# Engineering a nanobody against BamC

The target was BamC from Aidingimonas, a subunit of the beta-barrel assembly machine, which inserts proteins into the bacterial outer membrane. The sequence used may represent a single domain.

Target sequence: MKGRFLIPSMLLMLAVTGCTTTPLPEQPRAQVMAVDAGAALQEAALMFADKGYVVRYADADLGRIDAERIGRPAYRVRLEVVEQGDRVLVSFSGRRGSQPIDPVSFDPLLAELQARLGRSP

The binder was a nanobody (VHH) of 121 residues. Both chains are numbered sequentially, without an antibody numbering scheme.

Starting nanobody: QVQLQESGGGLVQAGGSLRLSCAASGRTDSIYSVGWFRQAPGKEREFVAAIKWSGGETNYADSVKGRFTISRDNAKNTVYLQMNSLKPEDTAVYYCAALVLSGKYDIRFYWGQGTQVTVSS

This is the structural model for those sequences.
């Protein structure tokens, strides 16, 4: 009957729950993909550039790209590609300033990389 | 491979302007993007601006937006950094850098040797 009067209280609850932080260790976000390692590296570099990251290191022999998103805070991402038989392990890790990035935060980058690698020319 | 040569550095008064040039030679058809980084004494090298070789899309660090402009002269394989409203905080060695996608699956990042910019008050 009067349940609509409680809507303002929900806003206060959201503010309280967002304040707790615990430092997280750096952990990779990884997924196995059935793609060529070089293709994964090139598409990742293009993806980073298209999203406003600056690539600061890239080496196809090491299977590594380091990219940084410009802004506050400094947002540094490492992508690594390791061959595993007929597949590759693609992993993201990184830091925001001095703090490790929560691995689940890389889900959008991983999903976009998968989409790029699954598209026909 | 790609070689990069910076020029145009020097001493300038605060509020003044300077234009840096980055001439690219070698396999310039393999360049994906060119950017500028800077390193002040005792600080890490930081991103300034970048331009995609194709299409001309640009990206800027927040600290230089509205003051610096990156551009490319296709005919000369040269990237420019127009620096206006210079501040003493802009004093640094400025490095040109290129992201190169050469051949199938080869990805490399190249640095120039740097040019000194000094802004006096």
């Amino acid at each position: 009957m009067k349940g609509r009067f409680l809507i303002p209280s929900m806003l206060l609850m959201l503010a309280v729950t967002g304040c707790t932080t615990t430092p997280l260790p750096e952990q990779p976000r990884a997924q196995v993909m059935a793609v060529d390692a070089g293709a994964a590296l090139q598409e990742a570099a293009l993806m980073f550039a298209d999203k406003g990251y600056v690539v600061r290191y890239a080496d196809a022999d090491l299977g590594r790209i380091d990219a940084e998103r410009i802004g506050r805070p400094a947002y540094r991402v490492r992508l690594e590609v390791v061959e595993q038989g007929d597949r590759v392990l693609v992993s993201f890790s990184g830091r925001r300033g001095s703090q490790p990035i929560d691995p689940v935060s890389f889900d959008p980058l991983l999903a976009e990389l998968q989409a790029r690698l699954g598209r026909s020319p | 491979q790609v070689q990069l040569q910076e020029s145009g550095g020097g001493l300038v008064q605060a509020g003044g302007s300077l234009r840096l040039s980055c001439a690219a030679s070698g396999r310039t058809d393999s360049i994906y993007s060119v950017g500028w980084f800077r390193q002040a004494p005792g600080k890490e090298r930081e991103f300034v601006a970048a331009i995609k070789w194709s299409g001309g899309e640009t990206n800027y660090a927040d600290s230089v937006k509205g003051r610096f402009t990156i551009s490319r002269d296709n005919a000369k394989n040269t990237v420019y950094l127009q620096m206006n409203s210079l501040k003493p905080e802009d004093t640094a060695v400025y490095y040109c850098a290129a992201l190169v996608l050469s051949g199938k699956y080869d990805i490399r990042f190249y640095w120039g040797q740097g040019t000194q910019v000094t802004v006096s008050s």

The site on the target combined a largely nonpolar helix, running from about G38 to D50, with a strand from V54 to D59 and nearby loops. The starting nanobody met it through CDR1, CDR3 and framework residues. Each trial introduced one mutation into the parent sequence, meaning the best design up to that point. All structures and outcomes here were computed rather than measured, and real binding may differ.

## Trial 1: Y105F

Y105F was predicted to make the nanobody a looser binder than the parent sequence. In CDR3, Y105 had rested against target G38 and A39 at the start of the helix. Phenylalanine kept the ring but lacked the hydroxyl, and the variant could not be placed reliably on the target. The hydroxyl may have mattered, although the contacts did not show why. Y105 was retained.

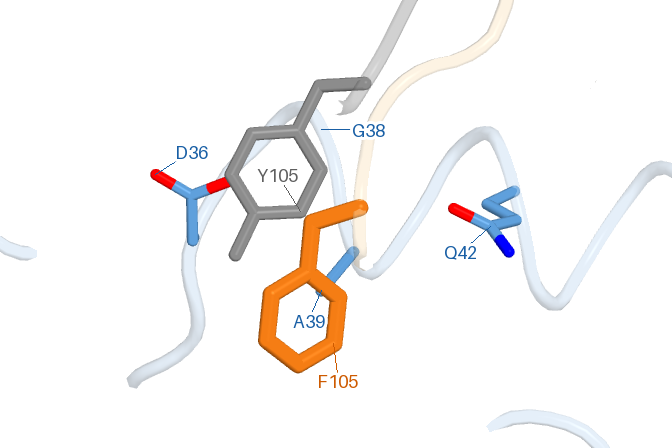
Y105F near target D36, G38, A39 and Q42, with the old side chain in gray, the new one in orange and target residues in blue. Dashes in these pictures mark polar contacts in a single prediction; the description keeps to bonds found in a majority of the models.

## Trial 2: Y32S

Predicted binding after Y32S was worse than that of the parent sequence. The CDR1 tyrosine had covered L46 and A49 on the target helix, and with serine there was no dependable model of the complex. Such a small side chain probably left this nonpolar patch uncovered. The mutation was discarded.

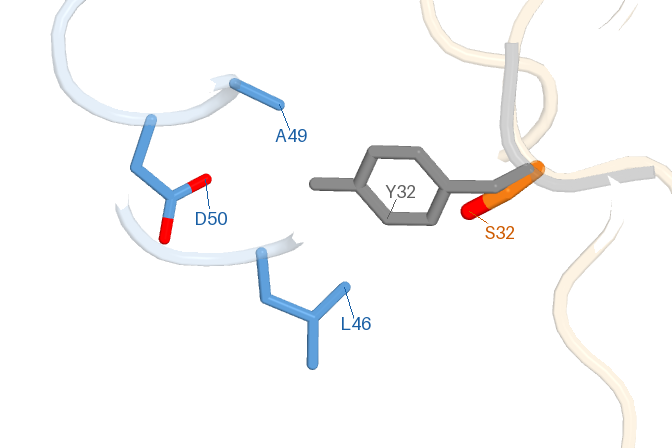
Y32S laid onto the parent's pose, beside target L46, A49 and D50.

## Trial 3: L99Q

For L99Q, the predicted outcome was a loss of affinity. L99, in CDR3, had made a hydrophobic contact with target V55, whereas the glutamine variant had no well-defined binding position. An amide is costly to bury without hydrogen-bond partners, which may explain the result. Leucine stayed.

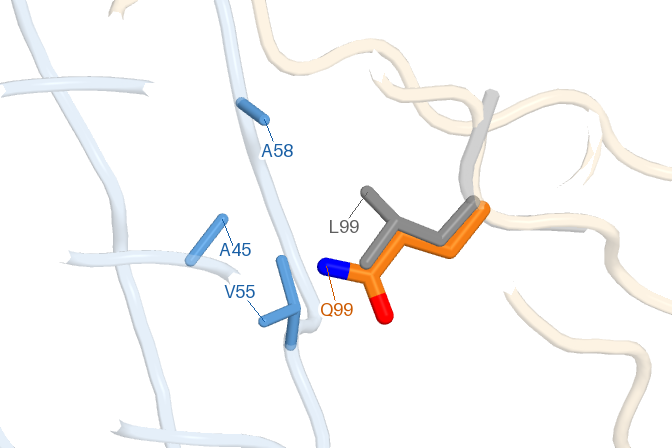
L99Q laid onto the parent's pose, with target A45, V55 and A58.

## Trial 4: F109V

The nanobody bearing F109V was predicted to engage the target far more tightly than the parent sequence. In CDR3, F109 had lain across target V55, R56 and Y57. Valine packed against Y57 and A58, and its backbone formed a hydrogen bond with that of A58. Nearby, binder I107 exchanged its packing against target A58 and A60 for a contact with Q42.

The smaller side chain probably let CDR3 settle against the target strand, and valine's branched shape suits an extended backbone. This variant became the parent sequence.

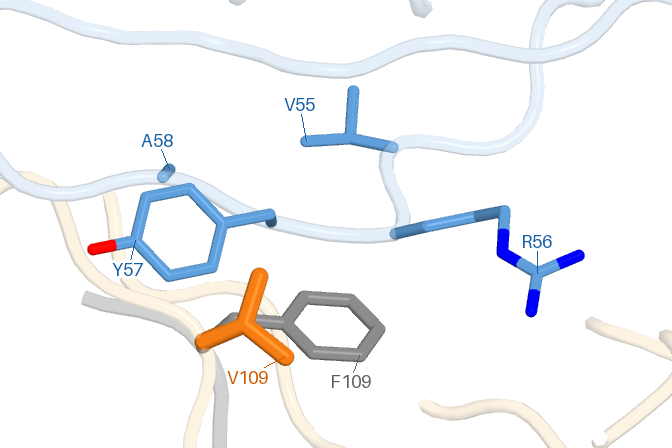
F109V against target V55, R56, Y57 and A58.

## Trial 5: Y32Q

Y32Q was expected to make the nanobody a much looser binder than the parent sequence. Glutamine still reached target L46 but lost the tyrosine's contact with A49. Binder V109 picked up a contact with target V55, which did not compensate. A flexible polar chain seemed a poor substitute for a broad ring, and it was not kept.

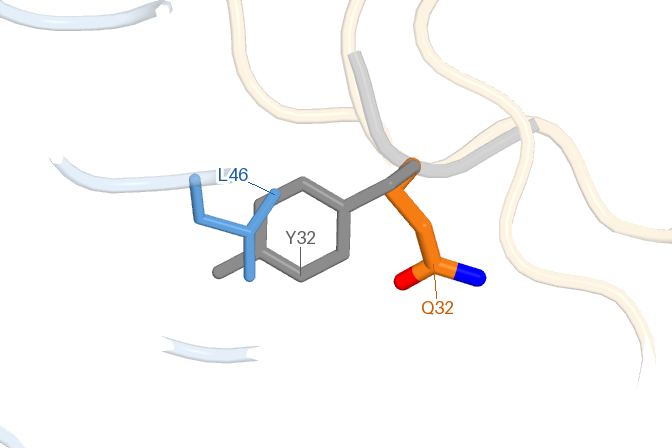
Y32Q beside target L46, with the parent laid onto the variant's pose.

## Trial 6: Y32N

Modelled binding after Y32N was worse than that of the parent sequence. Asparagine only grazed target L46 and A49, although binder V109 again gained a contact with V55. Serine, glutamine and asparagine had now all fallen short, suggesting that the helix needed the tyrosine's large, flat surface. The contacts did not explain why glutamine cost more than asparagine. Y32 remained.

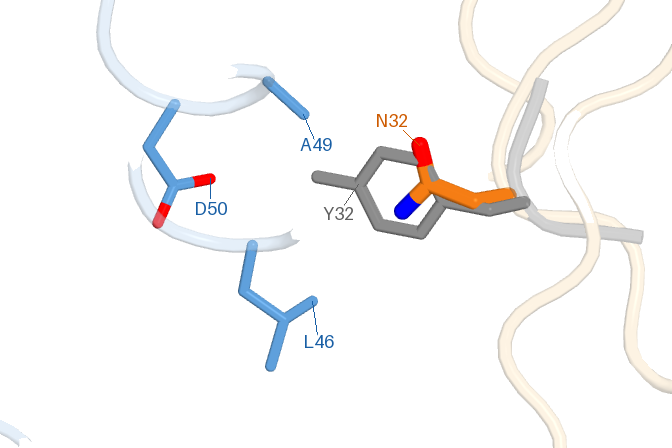
Y32N next to target L46, A49 and D50.

## Trial 7: V109G

For V109G, the prediction was a large loss of affinity. Valine had provided both packing and a backbone hydrogen bond at the target strand, and without it no convincing complex emerged. Glycine could in principle make the same hydrogen bond, but it offers no side chain and makes a loop more flexible. The benefit of F109V was therefore unlikely to have come from removing bulk alone. Valine was retained.

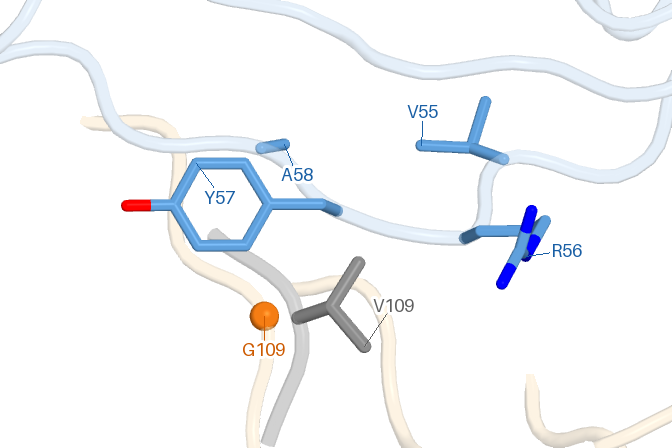
V109G alongside target V55, R56, Y57 and A58.

## Trial 8: R108N

With R108N, the nanobody was predicted to hold the target far less tightly than the parent sequence did. R108, in CDR3, had formed salt bridges with target D59 and D61. The shorter, neutral asparagine lost these and merely brushed A58. It apparently lacked the reach and charge that this acidic patch favored, and it was rejected.

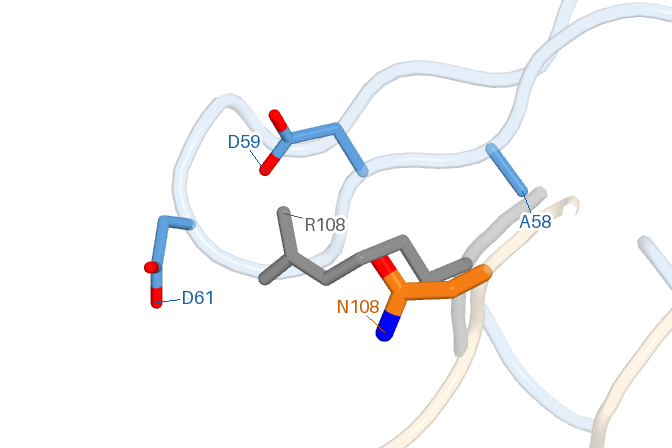
R108N near target A58, D59 and D61.

## Trial 9: I107H

I107H was predicted to leave the nanobody a much looser binder than the parent sequence. The CDR3 isoleucine had nestled against target L41 and Q42, with its backbone hydrogen-bonded to that of A60. The histidine variant's placement was uncertain. A polar ring was probably ill suited to this space between helix and loop, and the mutation was dropped.

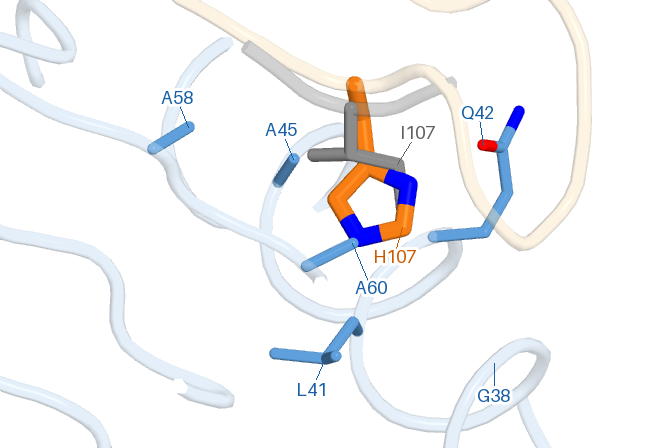
I107H among target G38, L41, Q42, A45, A58 and A60.

## Trial 10: R108L

Computed binding after R108L was far worse than that of the parent sequence. Leucine could not pair with target D59 and D61, and the variant yielded no trustworthy binding geometry. Since polar and nonpolar replacements had both fared badly, arginine's length and positive charge were the likely advantages. R108 stayed.

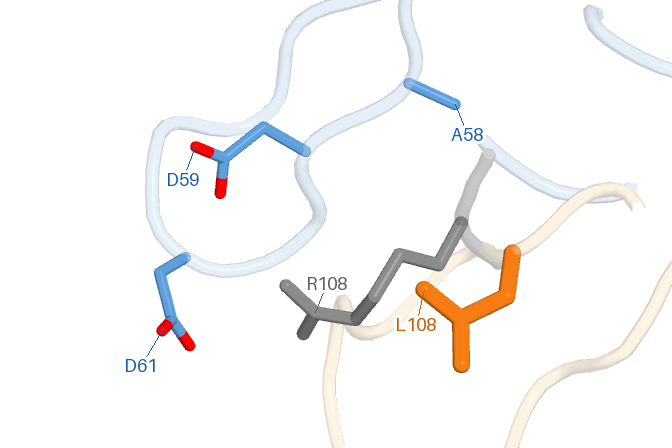
R108L facing target A58, D59 and D61.

## Trial 11: V109W

The predicted outcome of V109W was a large loss of affinity. Tryptophan replaced the valine that had fitted against target Y57 and A58, and the complex could no longer be modelled with confidence. As with the original phenylalanine, an aromatic ring may have held CDR3 away from the strand. The parent sequence was unchanged.

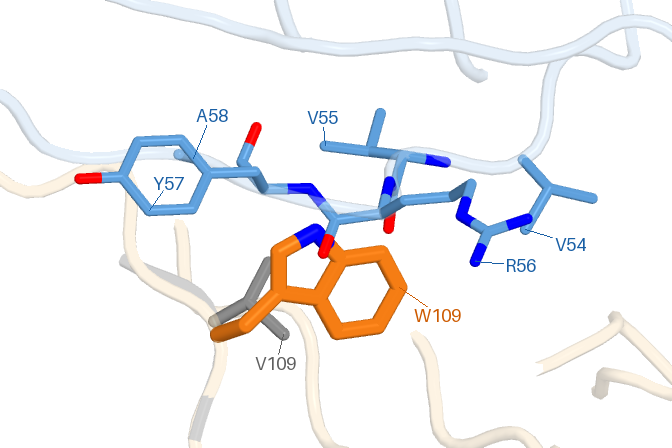
V109W laid onto the parent's pose, with target residues V54 to A58.

## Trial 12: S33Q

The nanobody carrying S33Q was expected to engage the target more tightly than the parent sequence. In CDR1, S33 had made no consistent contact. Glutamine hydrogen-bonded to the backbone of target Y53 and V55 and packed against V54, so its extra length probably brought a polar group within reach of the strand.

Elsewhere, binder A50 gained packing with target V54, binder L99 with target A45, and binder D62 formed a salt bridge with target R72. The salt bridges of binder R108 and the backbone bond from binder I107 to target A60 were lost, so a net gain was possible without them. S33Q joined F109V in the parent sequence.

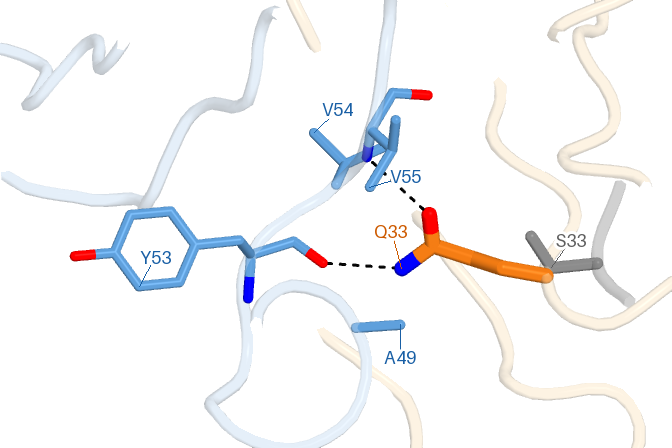
S33Q with target A49, Y53, V54 and V55.

## Trial 13: K104S

K104S was predicted to make binding neither tighter nor looser than that of the parent sequence. The CDR3 lysine had touched target G38 and hydrogen-bonded through its backbone to Q42. Serine made no lasting contact, while binder R108 regained its salt bridges with D59 and D61. Either these changes offset each other or the lysine contributed little. K104 was kept.

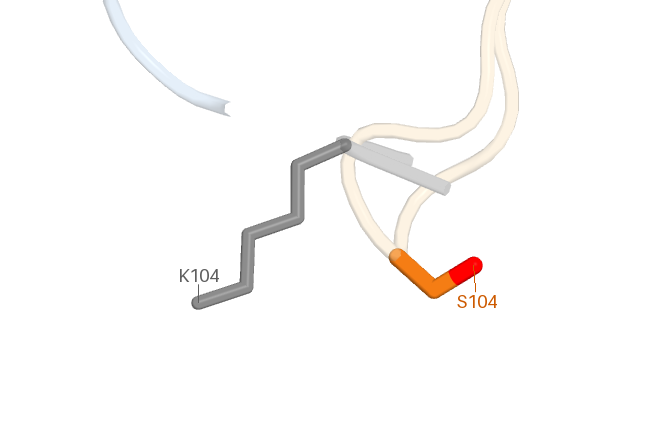
K104S with the parent laid onto the variant's pose, and no target residue close enough to be drawn.

## Trial 14: I107V

Predicted binding after I107V was better than that of the parent sequence. Valine preserved the packing against target L41 and Q42 and restored the backbone hydrogen bond with A60. The backbone of binder D106 also bonded to Q42, and the R108 salt bridges with D59 and D61 returned. Removing one carbon may have let this stretch of CDR3 sit more snugly. I107V was carried into the parent sequence.

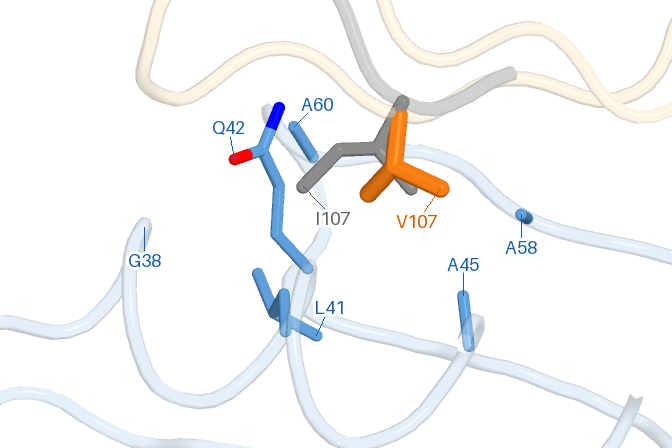
I107V surrounded by target G38, L41, Q42, A45, A58 and A60.

## Trial 15: V107P

For V107P, the prediction was essentially no change in affinity. Proline still packed against target L41 and Q42, but the backbone bond with A60 disappeared, as did that between binder D106 and Q42. Proline has no backbone NH to donate, though its rigidity may have compensated. Compact, nonpolar packing thus seemed more important here than the hydrogen bond. Valine stayed.

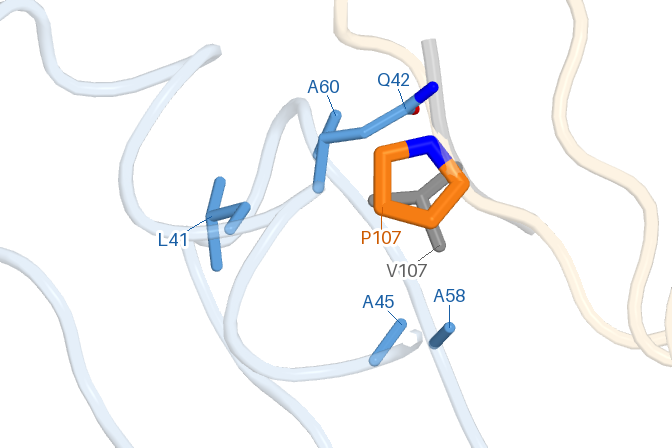
V107P beside target L41, Q42, A45, A58 and A60.

## Trial 16: V109I

The V109I variant was modelled as engaging the target far less tightly than the parent sequence. In that parent, valine touched target V55 through A58. Isoleucine kept most of this packing but lost the contact with R56 and the backbone hydrogen bond with A58. Binder W111, in the framework, also lost its packing and hydrogen bond with target R56, and binder D106 lost its bond to Q42. Even one added carbon appeared enough to disturb the fit along the strand, so valine was retained.

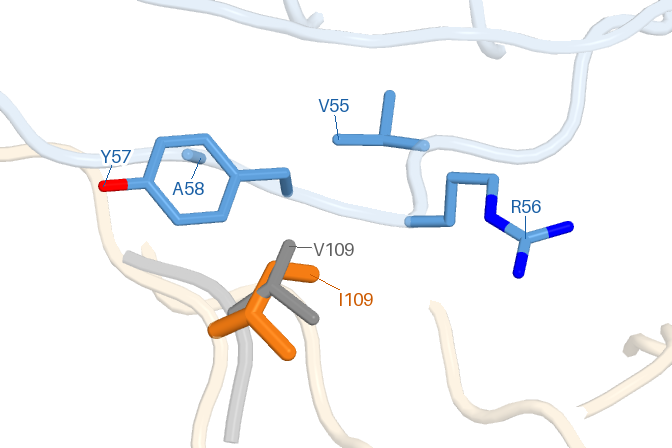
V109I against target V55, R56, Y57 and A58.

## Trial 17: Q33W

Q33W was expected to make the nanobody a looser binder than the parent sequence. Tryptophan packed against target V55 but gave up glutamine's hydrogen bonds to the Y53 and V55 backbone and its contact with V54. Binder A50, K52 and L99 also lost their contacts with target V54, D50 and A45, respectively. Bulk apparently could not replace a well-placed amide, and Q33 remained.

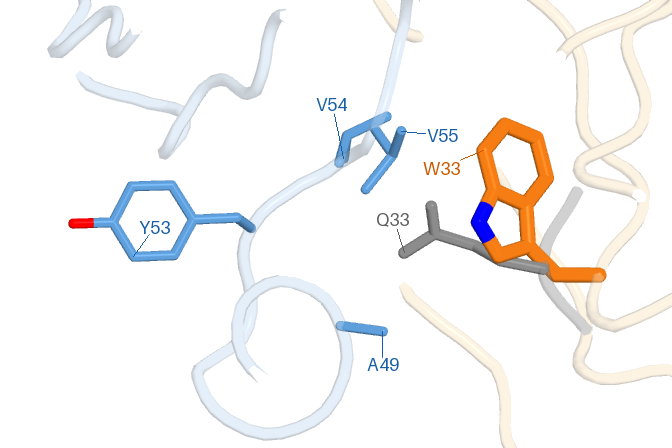
Q33W near target A49, Y53, V54 and V55.

## Trial 18: E57N

Computed binding after E57N was on par with that of the parent sequence. The CDR2 glutamate had only skimmed target D50, and asparagine made no persistent contact. Binder Y105 lost its packing with target D36, and binder D106 its bond to Q42, at no evident cost. Position 57 seemed peripheral, and the mutation was not adopted.

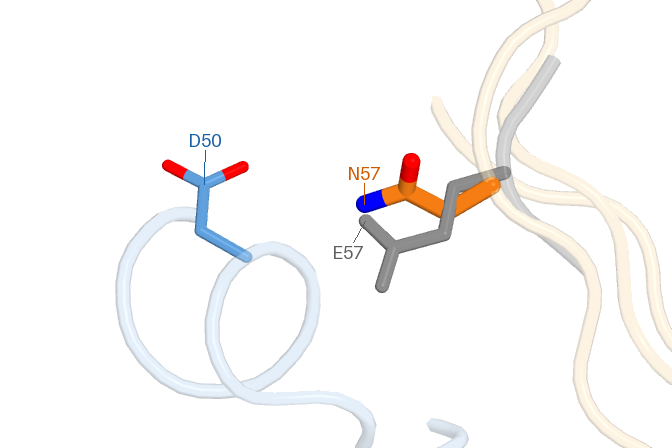
E57N near target D50.

## The final design

The best design came from trial 14 and combined S33Q, I107V and F109V. It was predicted to bind far more tightly than the starting nanobody, and its interface was modelled with confidence.

Final nanobody: QVQLQESGGGLVQAGGSLRLSCAASGRTDSIYQVGWFRQAPGKEREFVAAIKWSGGETNYADSVKGRFTISRDNAKNTVYLQMNSLKPEDTAVYYCAALVLSGKYDVRVYWGQGTQVTVSS

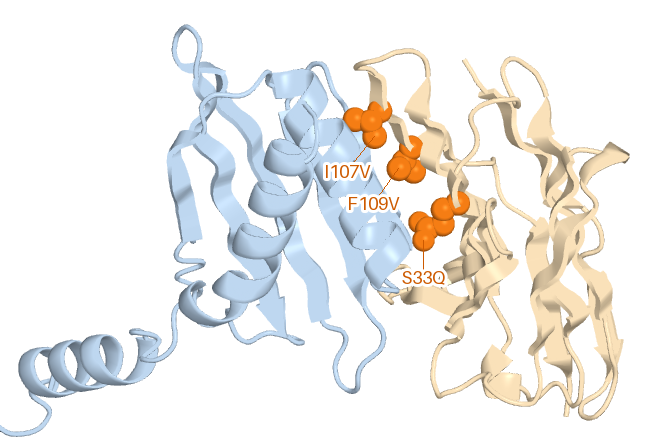
The final complex, with the target in pale blue, the binder in pale orange and the side chains changed by S33Q, I107V and F109V as orange spheres.

## What the target wanted from a binder

The predictions favored a close fit along the target strand. Binder position 109 did best with valine, which packed against the strand while its backbone bonded to A58; glycine, isoleucine and aromatic residues all did much worse. Position 33 favored glutamine, whose amide reached the target backbone, over serine or tryptophan. Binder framework residues F37, E44, R45, F47 and W111 also made contacts, but were not tested.

Along the target helix, the predictions favored tyrosine at binder positions 32 and 105, leucine at 99, and a compact nonpolar residue, valine or proline, at 107. Target D59 and D61 were best matched by arginine at 108, whereas binder positions 57 and 104 tolerated the substitutions tried. The changes to avoid were polar replacements on the nonpolar patches, removal of the Y105 hydroxyl, neutral residues at 108, and extra bulk where CDR3 lay against the strand.